The target was dephospho-CoA kinase from Clostridia.

Target sequence: MLKIGLTGGIGSGKSTISEMLSKRGFDIIDADIVAREVLNKYPEIICEIKKNFGETFVDENNKLKRRELGNFIFAVQEKRKKYEEIIMPFIVKDIFYRINQLDEKGKEVCIIDAATLIENNLHKYMDVNILVWVDSLTQFERIKNRDKLPHSEILNRINSQMSLEEKIKFADYTIDNSKSLKDTEEELNITLREIGRNFRGVKCLSNLGTN

Starting nanobody sequence: EVQLVESGGGVVQPGGSLRLSCAASGFTFSEYRMYWYRQAAGIERELIASIFPDINTYYVDSVKGRFTISRDNSENTMYLQMNSLRAEDTGLYYCAKPTTDVEERPKYSGRLVLVWGQGTLVTVSS

Here is the predicted structure of the unmutated complex.
């Protein structure tokens, strides 16, 4: 099975490409969905949250107060990294379980859609990595419109993660999502055709991108 | 300046073995996925294997089980061990890495943009 990592940065519009792939019948493992689901699958995570961040983030039913915990840990890079260290082993375990299920069904390709693909070293498990790119102005404007934050908070969020420029060296392909949806889809078509040409034996890719 | 220098090519009989090396300089080798490509006469370059810094390898079906890609990050060197060589393995073998030129990326969006070595010739003849 060919494993394609799909990533981007804050405001790059990775979900646009993921939706295009889903509409074409590709199997997508969404790491953000996995990350939410593992919190309910592994009680060990609740124990580690209590141990590292205190009991105030767990309710009377032993469930995480997700909004409150999120506000607390994502304000400071050190706390965010600690949270990721706790949860990431469970996310990786669940992703590879899902990959194995698809492989057992005879699927040729799966997409691992992960915003932190590179930061959490998931890219190293992929056969191909795709970076959804956006120019700096478009990135800023998309975050401003989506999150309705002050200018300084937008810059703080952009600067608190690995830049798109730094991510490029871990990517095999880029897709520019700064322009029209039609332009983005054409670049996706070119990318899938190039992947099919370079990673021969994946027949579901051989007929793509022939407009 | 990025440099990739392949070596270890030569003439070998069918069923023989060769070990190719790619010496890398001018970038942080340990952070990049590296590739081996080959080119037979009159044919486009084809990807044959790739390796991430420490975990994942990829092989095309035609070389799987016969070729082994490896790397030594302390020596900035990538290797290709080629066993059970066949006549169809004859060609020019290239080491490659992804470009980091951010200004060129928009011009090449949707394409794998590589920096290439000069190649080393492998001839498998009976």
């Amino acid at each position: 099975m060919l494993k394609i990592g799909l990533t981007g940065g804050i405001g790059s519009g990775k979900s646009t490409i993921s939706e295009m792939l889903s509409k074409r019948g590709f199997d997508i493992i969404d790491a953000d969905i996995v990350a939410r689901e593992v919190l309910n699958k592994y009680p060990e995570i609740i124990c580690e949250i209590k141990k590292n961040f205190g009991e105030t983030f767990v309710d009377e039913n032993n469930k995480l107060k997700r909004r409150e915990l999120g506000n607390f840990i994502f304000a400071v890079q050190e706390k965010r990294k600690k949270y990721e260290e706790i949860i990431m082993p469970f996310i990786v375990k669940d992703i590879f379980y899902r990959i194995n299920q698809l492989d057992e069904k005879g699927k040729e390709v799966c997409i691992i859609d992960a915003a932190t693909l590179i930061e959490n070293n998931l890219h190293k498990y992929m056969d191909v990595n795709i970076l959804v790119w956006v120019d700096s102005l478009t990135q800023f404007e998309r975050i401003k419109n989506r999150d309705k934050l002050p200018h300084s908070e937008i810059l703080n969020r952009i600067n608190s993660q690995m830049s798109l420029e730094e991510k490029i060296k871990f990517a095999d392909y880029t897709i520019d999502n700064s322009k029209s949806l039609k332009d983005t889809e054409e670049e996706l078509n070119i990318t899938l055709r190039e992947i099919g040409r370079n990673f021969r034996g994946v027949k579901c890719l051989s007929n793509l991108g022939t407009n | 300046e990025v440099q990739l220098v392949e070596s270890g090519g030569g003439v070998v009989q069918p069923g023989g073995s060769l070990r190719l090396s790619c010496a890398a300089s001018g970038f942080t080798f340990s952070e990049y996925r590296m590739y081996w490509y080959r080119q037979a006469a009159g044919i486009e370059r084809e990807l044959i294997a790739s390796i991430f810094p420490d975990i994942n390898t990829y092989y095309v079906d035609s070389v799987k089980g016969r070729f082994t890609i490896s790397r030594d990050n302390s020596e900035n060197t990538m290797y290709l061990q080629m066993n059970s060589l066949r006549a169809e393995d004859t060609g020019l073998y290239y080491c490659a890495k992804p470009t980091t030129d951010v200004e060129e990326r928009p011009k090449y969006s949707g394409r794998l943009v590589l920096v290439w070595g000069q190649g080393t010739l492998v001839t498998v003849s009976s």

All structures and effects on binding described here were computed, not measured.

Round 1 made the change F52Y in the binder's CDR2, and predicted affinity rose sharply. The phenylalanine had only grazed target H123, K124, M126 and N129, whereas the tyrosine lay against H123 and K124 and hydrogen-bonded to H123. Binder R33, P53 and N56 also gained contacts nearby, suggesting that the added hydroxyl helped seat this whole side of the interface. The change was kept.

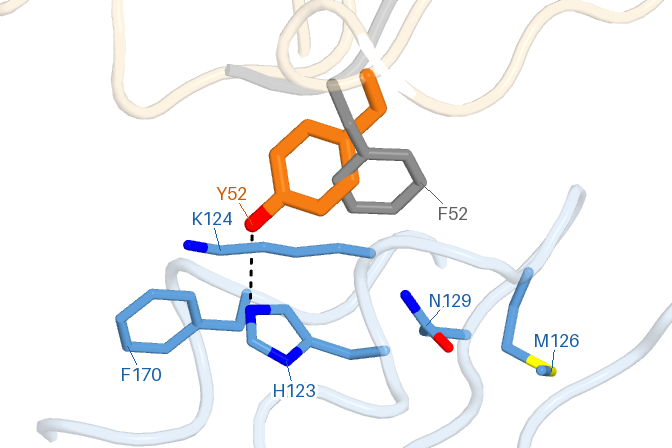
F52Y beside target H123, K124, M126 and N129, with the old side chain gray, the new one orange and target residues blue. In every panel, a dashed line is a polar contact in that particular model; the text goes by what most predictions agree on, which may be fewer bonds.

Round 2 tried Y35R in CDR1, which came out far behind the best design so far in the prediction. Y35 had hydrogen-bonded to target D172. Arginine could in principle pair with that aspartate, but the variant could not be placed reliably on the target. A long, charged side chain may have fitted poorly where binder R33 already supplied a positive charge. Y35 stayed.

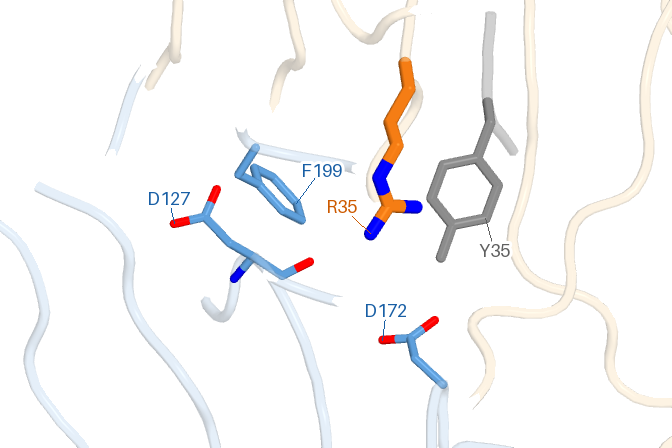
Y35R with target D127, D172 and F199.

Round 3 combined Y52F with P106L/S109P in CDR3, and predicted binding was improved. P106 had scarcely reached target W133, while leucine rested against both W133 and D176. P109 gave up the serine's hydrogen bonds to target T174, D176 and E187 but stayed against E187, and F52 lost the bond to target H123 while keeping its packing. Binder V102 also reached W133, and R105 gained a hydrogen bond to T174. Better hydrophobic cover of the tryptophan may have outweighed the lost bonds, though no change was isolated. All three were carried forward.

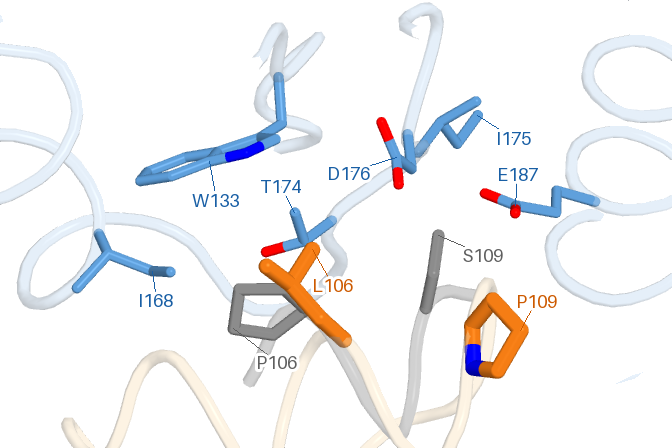
S109P and P106L near target W133, T174, D176 and E187.

With R105T/L106F/P109R, all in CDR3, predicted affinity fell steeply in round 4. R105 had hydrogen-bonded to target T174 and the backbone of I168 and A171, and the short threonine made none of these bonds. F106 still met target W133, and R109 formed a salt bridge with target D176, but binder G110 and R111 lost contacts with the target helix carrying I190 and T191. Losing the arginine's reach at 105 was a plausible cause, though not separable from the rest. The set was dropped.

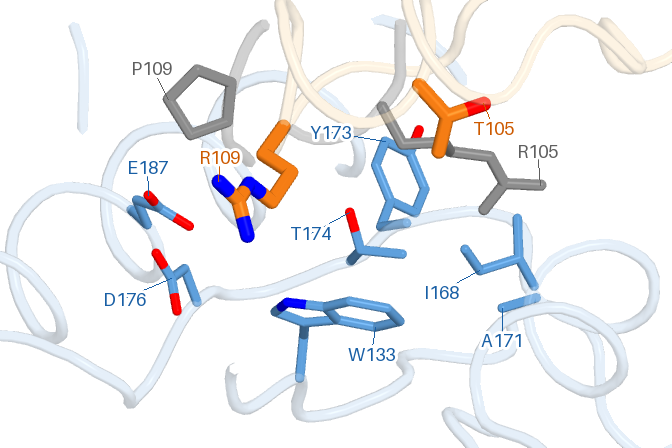
P109R and R105T among target I168, A171, T174, D176 and E187.

Round 5 introduced Y32F/Y35M/N56Q across CDR1 and CDR2, and predicted binding was reduced. F32 lay against target K169 as the tyrosine had, but M35 lost the bond to target D172 and found no stable partner. Q56 kept a hydrogen bond to target D127 while losing the asparagine's contacts with Y125 and the M126 backbone. The losses at 35 and 56 seemed the likelier causes, and nothing was kept.

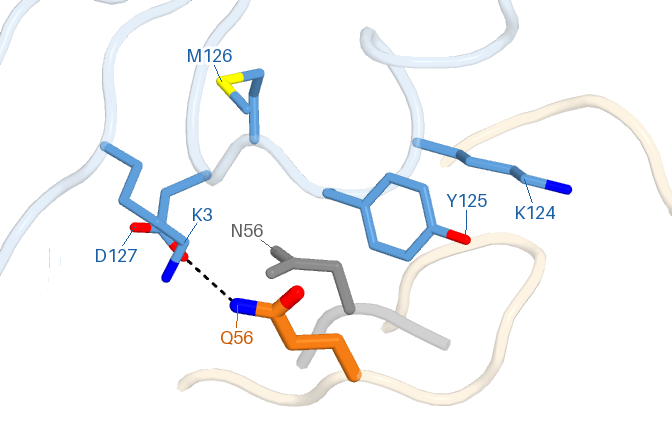
N56Q beside target Y125, M126 and D127.

V102P, in round 6, left predicted binding essentially unchanged. This CDR3 valine had touched target W133 and I168, and proline retained only I168. Binder L112 also lost a backbone hydrogen bond to target E194. Those contacts apparently mattered little, and the best design so far kept its valine.

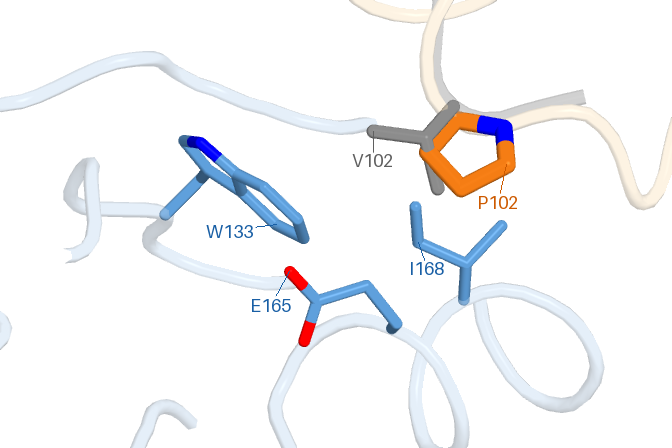
V102P with target W133, E165 and I168.

Round 7 tested R105Q/L106F/G110A, and predicted binding was greatly reduced. No dependable complex emerged, so only the old contacts offered clues. G110 had held the CDR3 backbone close enough to hydrogen-bond with target T174, in a strand, and T191, in a helix. Even a methyl group might crowd that approach, while glutamine at 105 lacked arginine's length and charge. The variant was set aside.

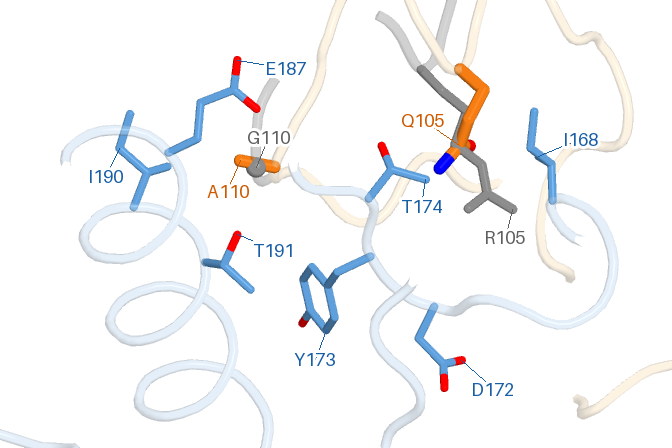
G110A and R105Q near target I168, T174, I190 and T191.

In round 8, Y32Q/Y35W/L106F came out about level in the prediction. Q32 traded packing against target K169 for a hydrogen bond to its backbone. W35 replaced the bond to target D172 with packing against D172 and F199, and F106 held target W133 but not D176. This suggested that another aromatic could serve at 35, and that L106F was unlikely to explain rounds 4 and 7 by itself. The round 3 design remained the best so far.

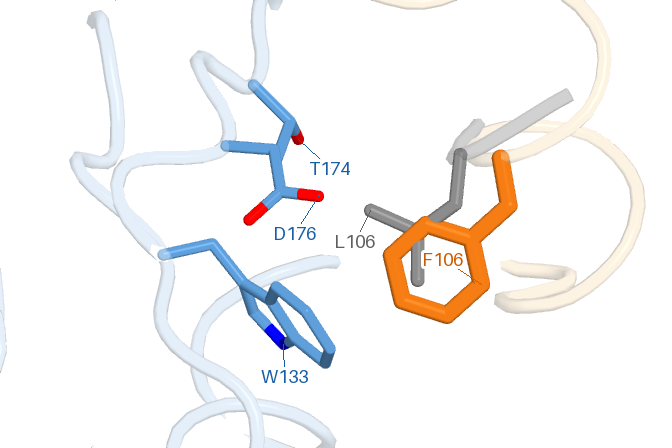
L106F beside target W133, T174 and D176.

Round 9 put T100P/R105P/G110N into CDR3, and predicted affinity dropped heavily. T100 had leaned on target K169, while R105 and G110 had both bonded to target T174. The variant's placement was too uncertain to read new contacts. Prolines could have distorted the loop, and both the arginine's bonding group and the glycine's compactness were gone. None of the changes was retained.

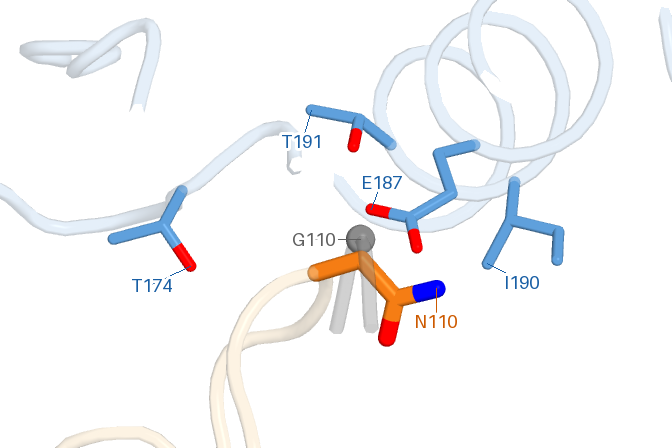
G110N among target T174, E187, I190 and T191.

F52Q/P98Y/R111M came out ahead in the prediction in round 10. In CDR3, P98 had only brushed target A171 and D172, whereas tyrosine pressed against these and K169 and hydrogen-bonded to the K169 backbone. In CDR2, Q52 bonded to the backbone of target H123, recalling the polar contact made by Y52. M111 preserved the arginine's packing against target I190 and E194 without its salt bridge to E194. Binder G110 and L112 lost some backbone bonds, so the gains at 98 and 52 presumably compensated, in unknown shares. This became the best design so far.

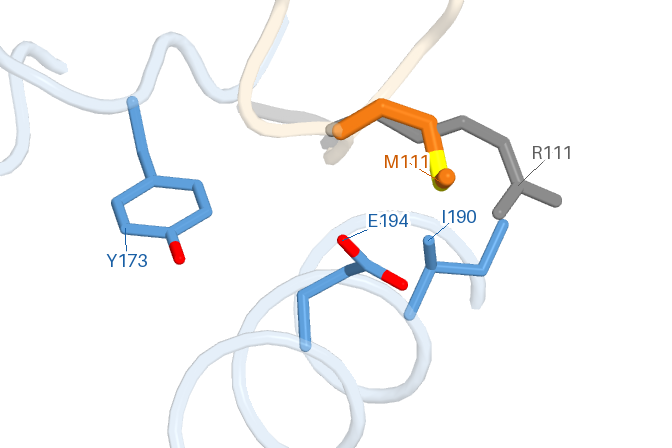
R111M with target Y173, I190 and E194.

Round 11 brought Y58L/G110Y/M111K and a large fall in predicted affinity. L58, in CDR2, still touched target L2 and F199. Y110 lay against target I190 and T191 in place of the glycine's backbone bond to T191, and K111 left I190 and E194 altogether. The bulky ring may have displaced its neighbour from that helix. Other contacts appeared and disappeared across the interface, consistent with a shifted fit, and the changes were discarded.

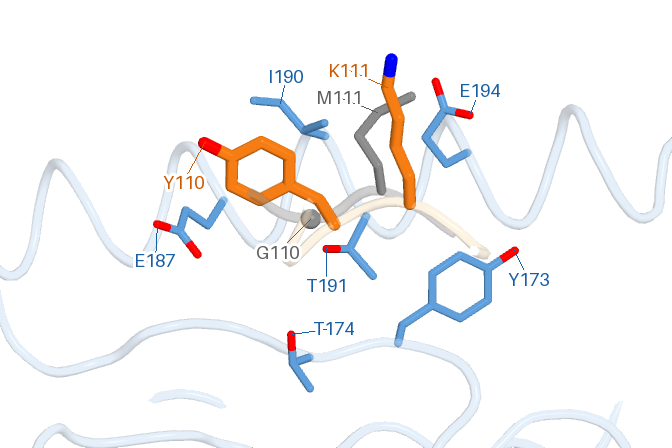
G110Y and M111K near target Y173, I190, T191 and E194.

Round 12, Y58A/P109T/L112H, landed far behind in the prediction. Y58 had covered target L2 and F199, P109 had met E187, and L112 in CDR3 had sat against D172 and Y173. Smaller or more polar replacements probably undermined that packing, but without a trustworthy bound structure the contacts could not settle the cause. The round 10 design stood.

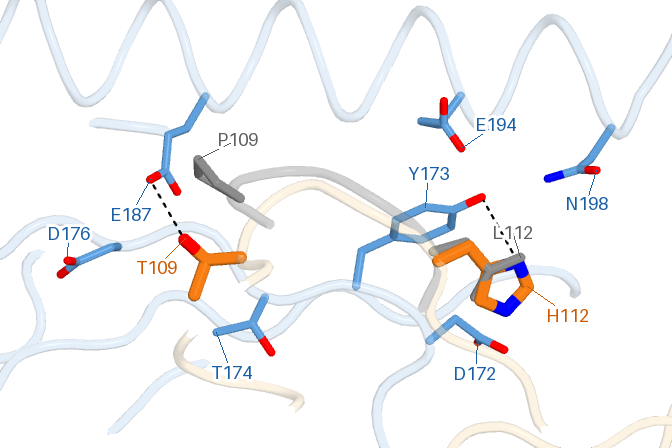
L112H and P109T beside target D172, Y173, T174 and E187.

In round 13, D54Q/R105A/G110K sharply reduced predicted binding. D54, in CDR2, had made only marginal contact with target K124, so suspicion fell on the other changes. Alanine could not reproduce the bonds from R105 to target A171 and T174, and lysine added bulk where G110 approached T191. The variant had no reliably modelled binding position and was not kept.

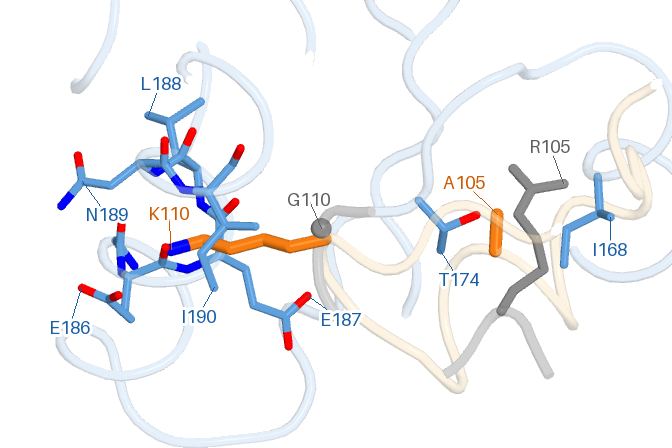
G110K and R105A, laid onto the earlier design's pose, with target I168, T174, E187 and I190.

Round 14 made the single change Y58F, and predicted affinity held about steady. Both rings rested against target L2 and F199, implying that this hydrophobic patch had little use for the hydroxyl. Y58 was retained.

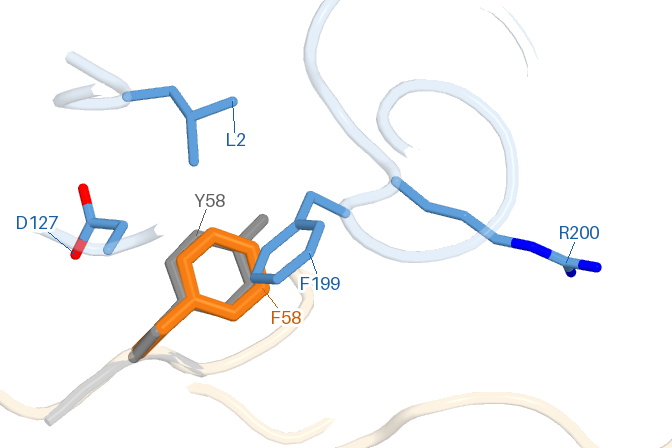
Y58F with target L2, D127, F199 and R200.

Round 15 joined a CDR2 change to two reversions, I55E/Y98P/M111R, and predicted affinity fell. E55 lost the isoleucine's packing against target K124 and Y125, and neighbouring binder N56 lost its hold on Y125, M126 and D127. P98 again hardly reached the target. R111 regained its salt bridge with target E194 and G110 recovered backbone bonds, but these evidently did not make up the difference. The set was not adopted.

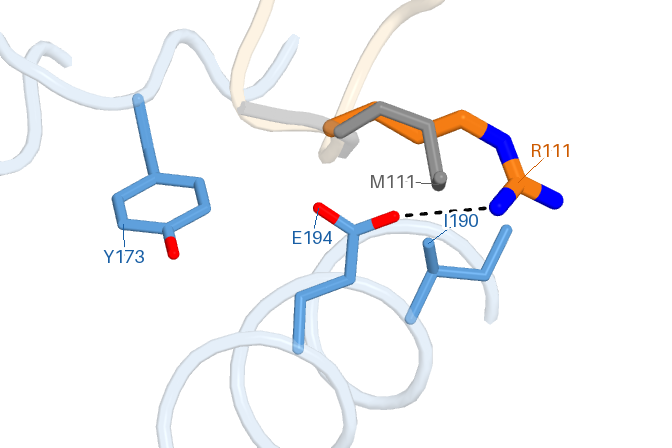
M111R beside target Y173, I190 and E194.

The best design overall came from round 10. It differed from the start by F52Q/P98Y/P106L/S109P/R111M and was far ahead of it in predicted binding, with a confidently modelled interface.

Final sequence: EVQLVESGGGVVQPGGSLRLSCAASGFTFSEYRMYWYRQAAGIERELIASIQPDINTYYVDSVKGRFTISRDNSENTMYLQMNSLRAEDTGLYYCAKYTTDVEERLKYPGMLVLVWGQGTLVTVSS

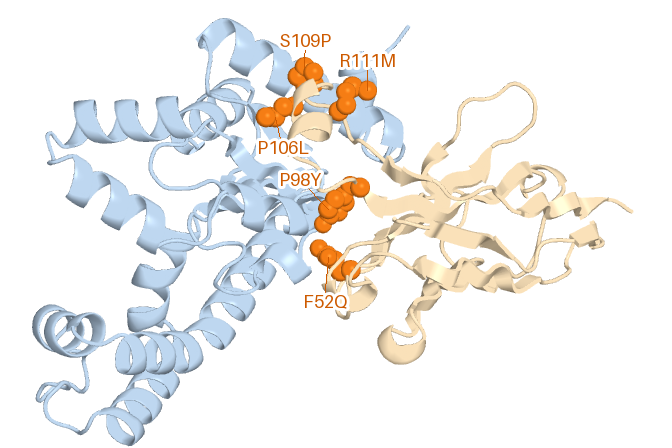
The whole final complex, with the target pale blue, the binder pale orange and side chains that differ from the start as orange spheres.

The predictions favored a CDR3 fitted closely along the target strand containing Y173 and T174 and the helices beside it. That meant tyrosine at binder 98 against target K169, A171 and D172, a sizeable hydrophobic residue at 106 against W133, and nonpolar packing from P109, M111 and L112. They also favored keeping R105 for its hydrogen bonds and G110 for its close backbone approach. Every variant that altered either fell far behind, although neither was changed alone.

Outside CDR3, the favored designs paired binder R33 with target D172, kept an aromatic at 35, and set framework Y37 and L47 against target N198. They suited a hydrogen-bonding residue at 52 near target H123, nonpolar I55 and compact, polar N56 along target K124 to D127, and an aromatic ring at 58 over L2 and F199. Positions 32 and 102 appeared more forgiving. The predictions argued against arginine at 35 and, less directly, against added bulk at 110, shorter side chains at 105, and charged or polar replacements for the hydrophobic residues at 55 and 112.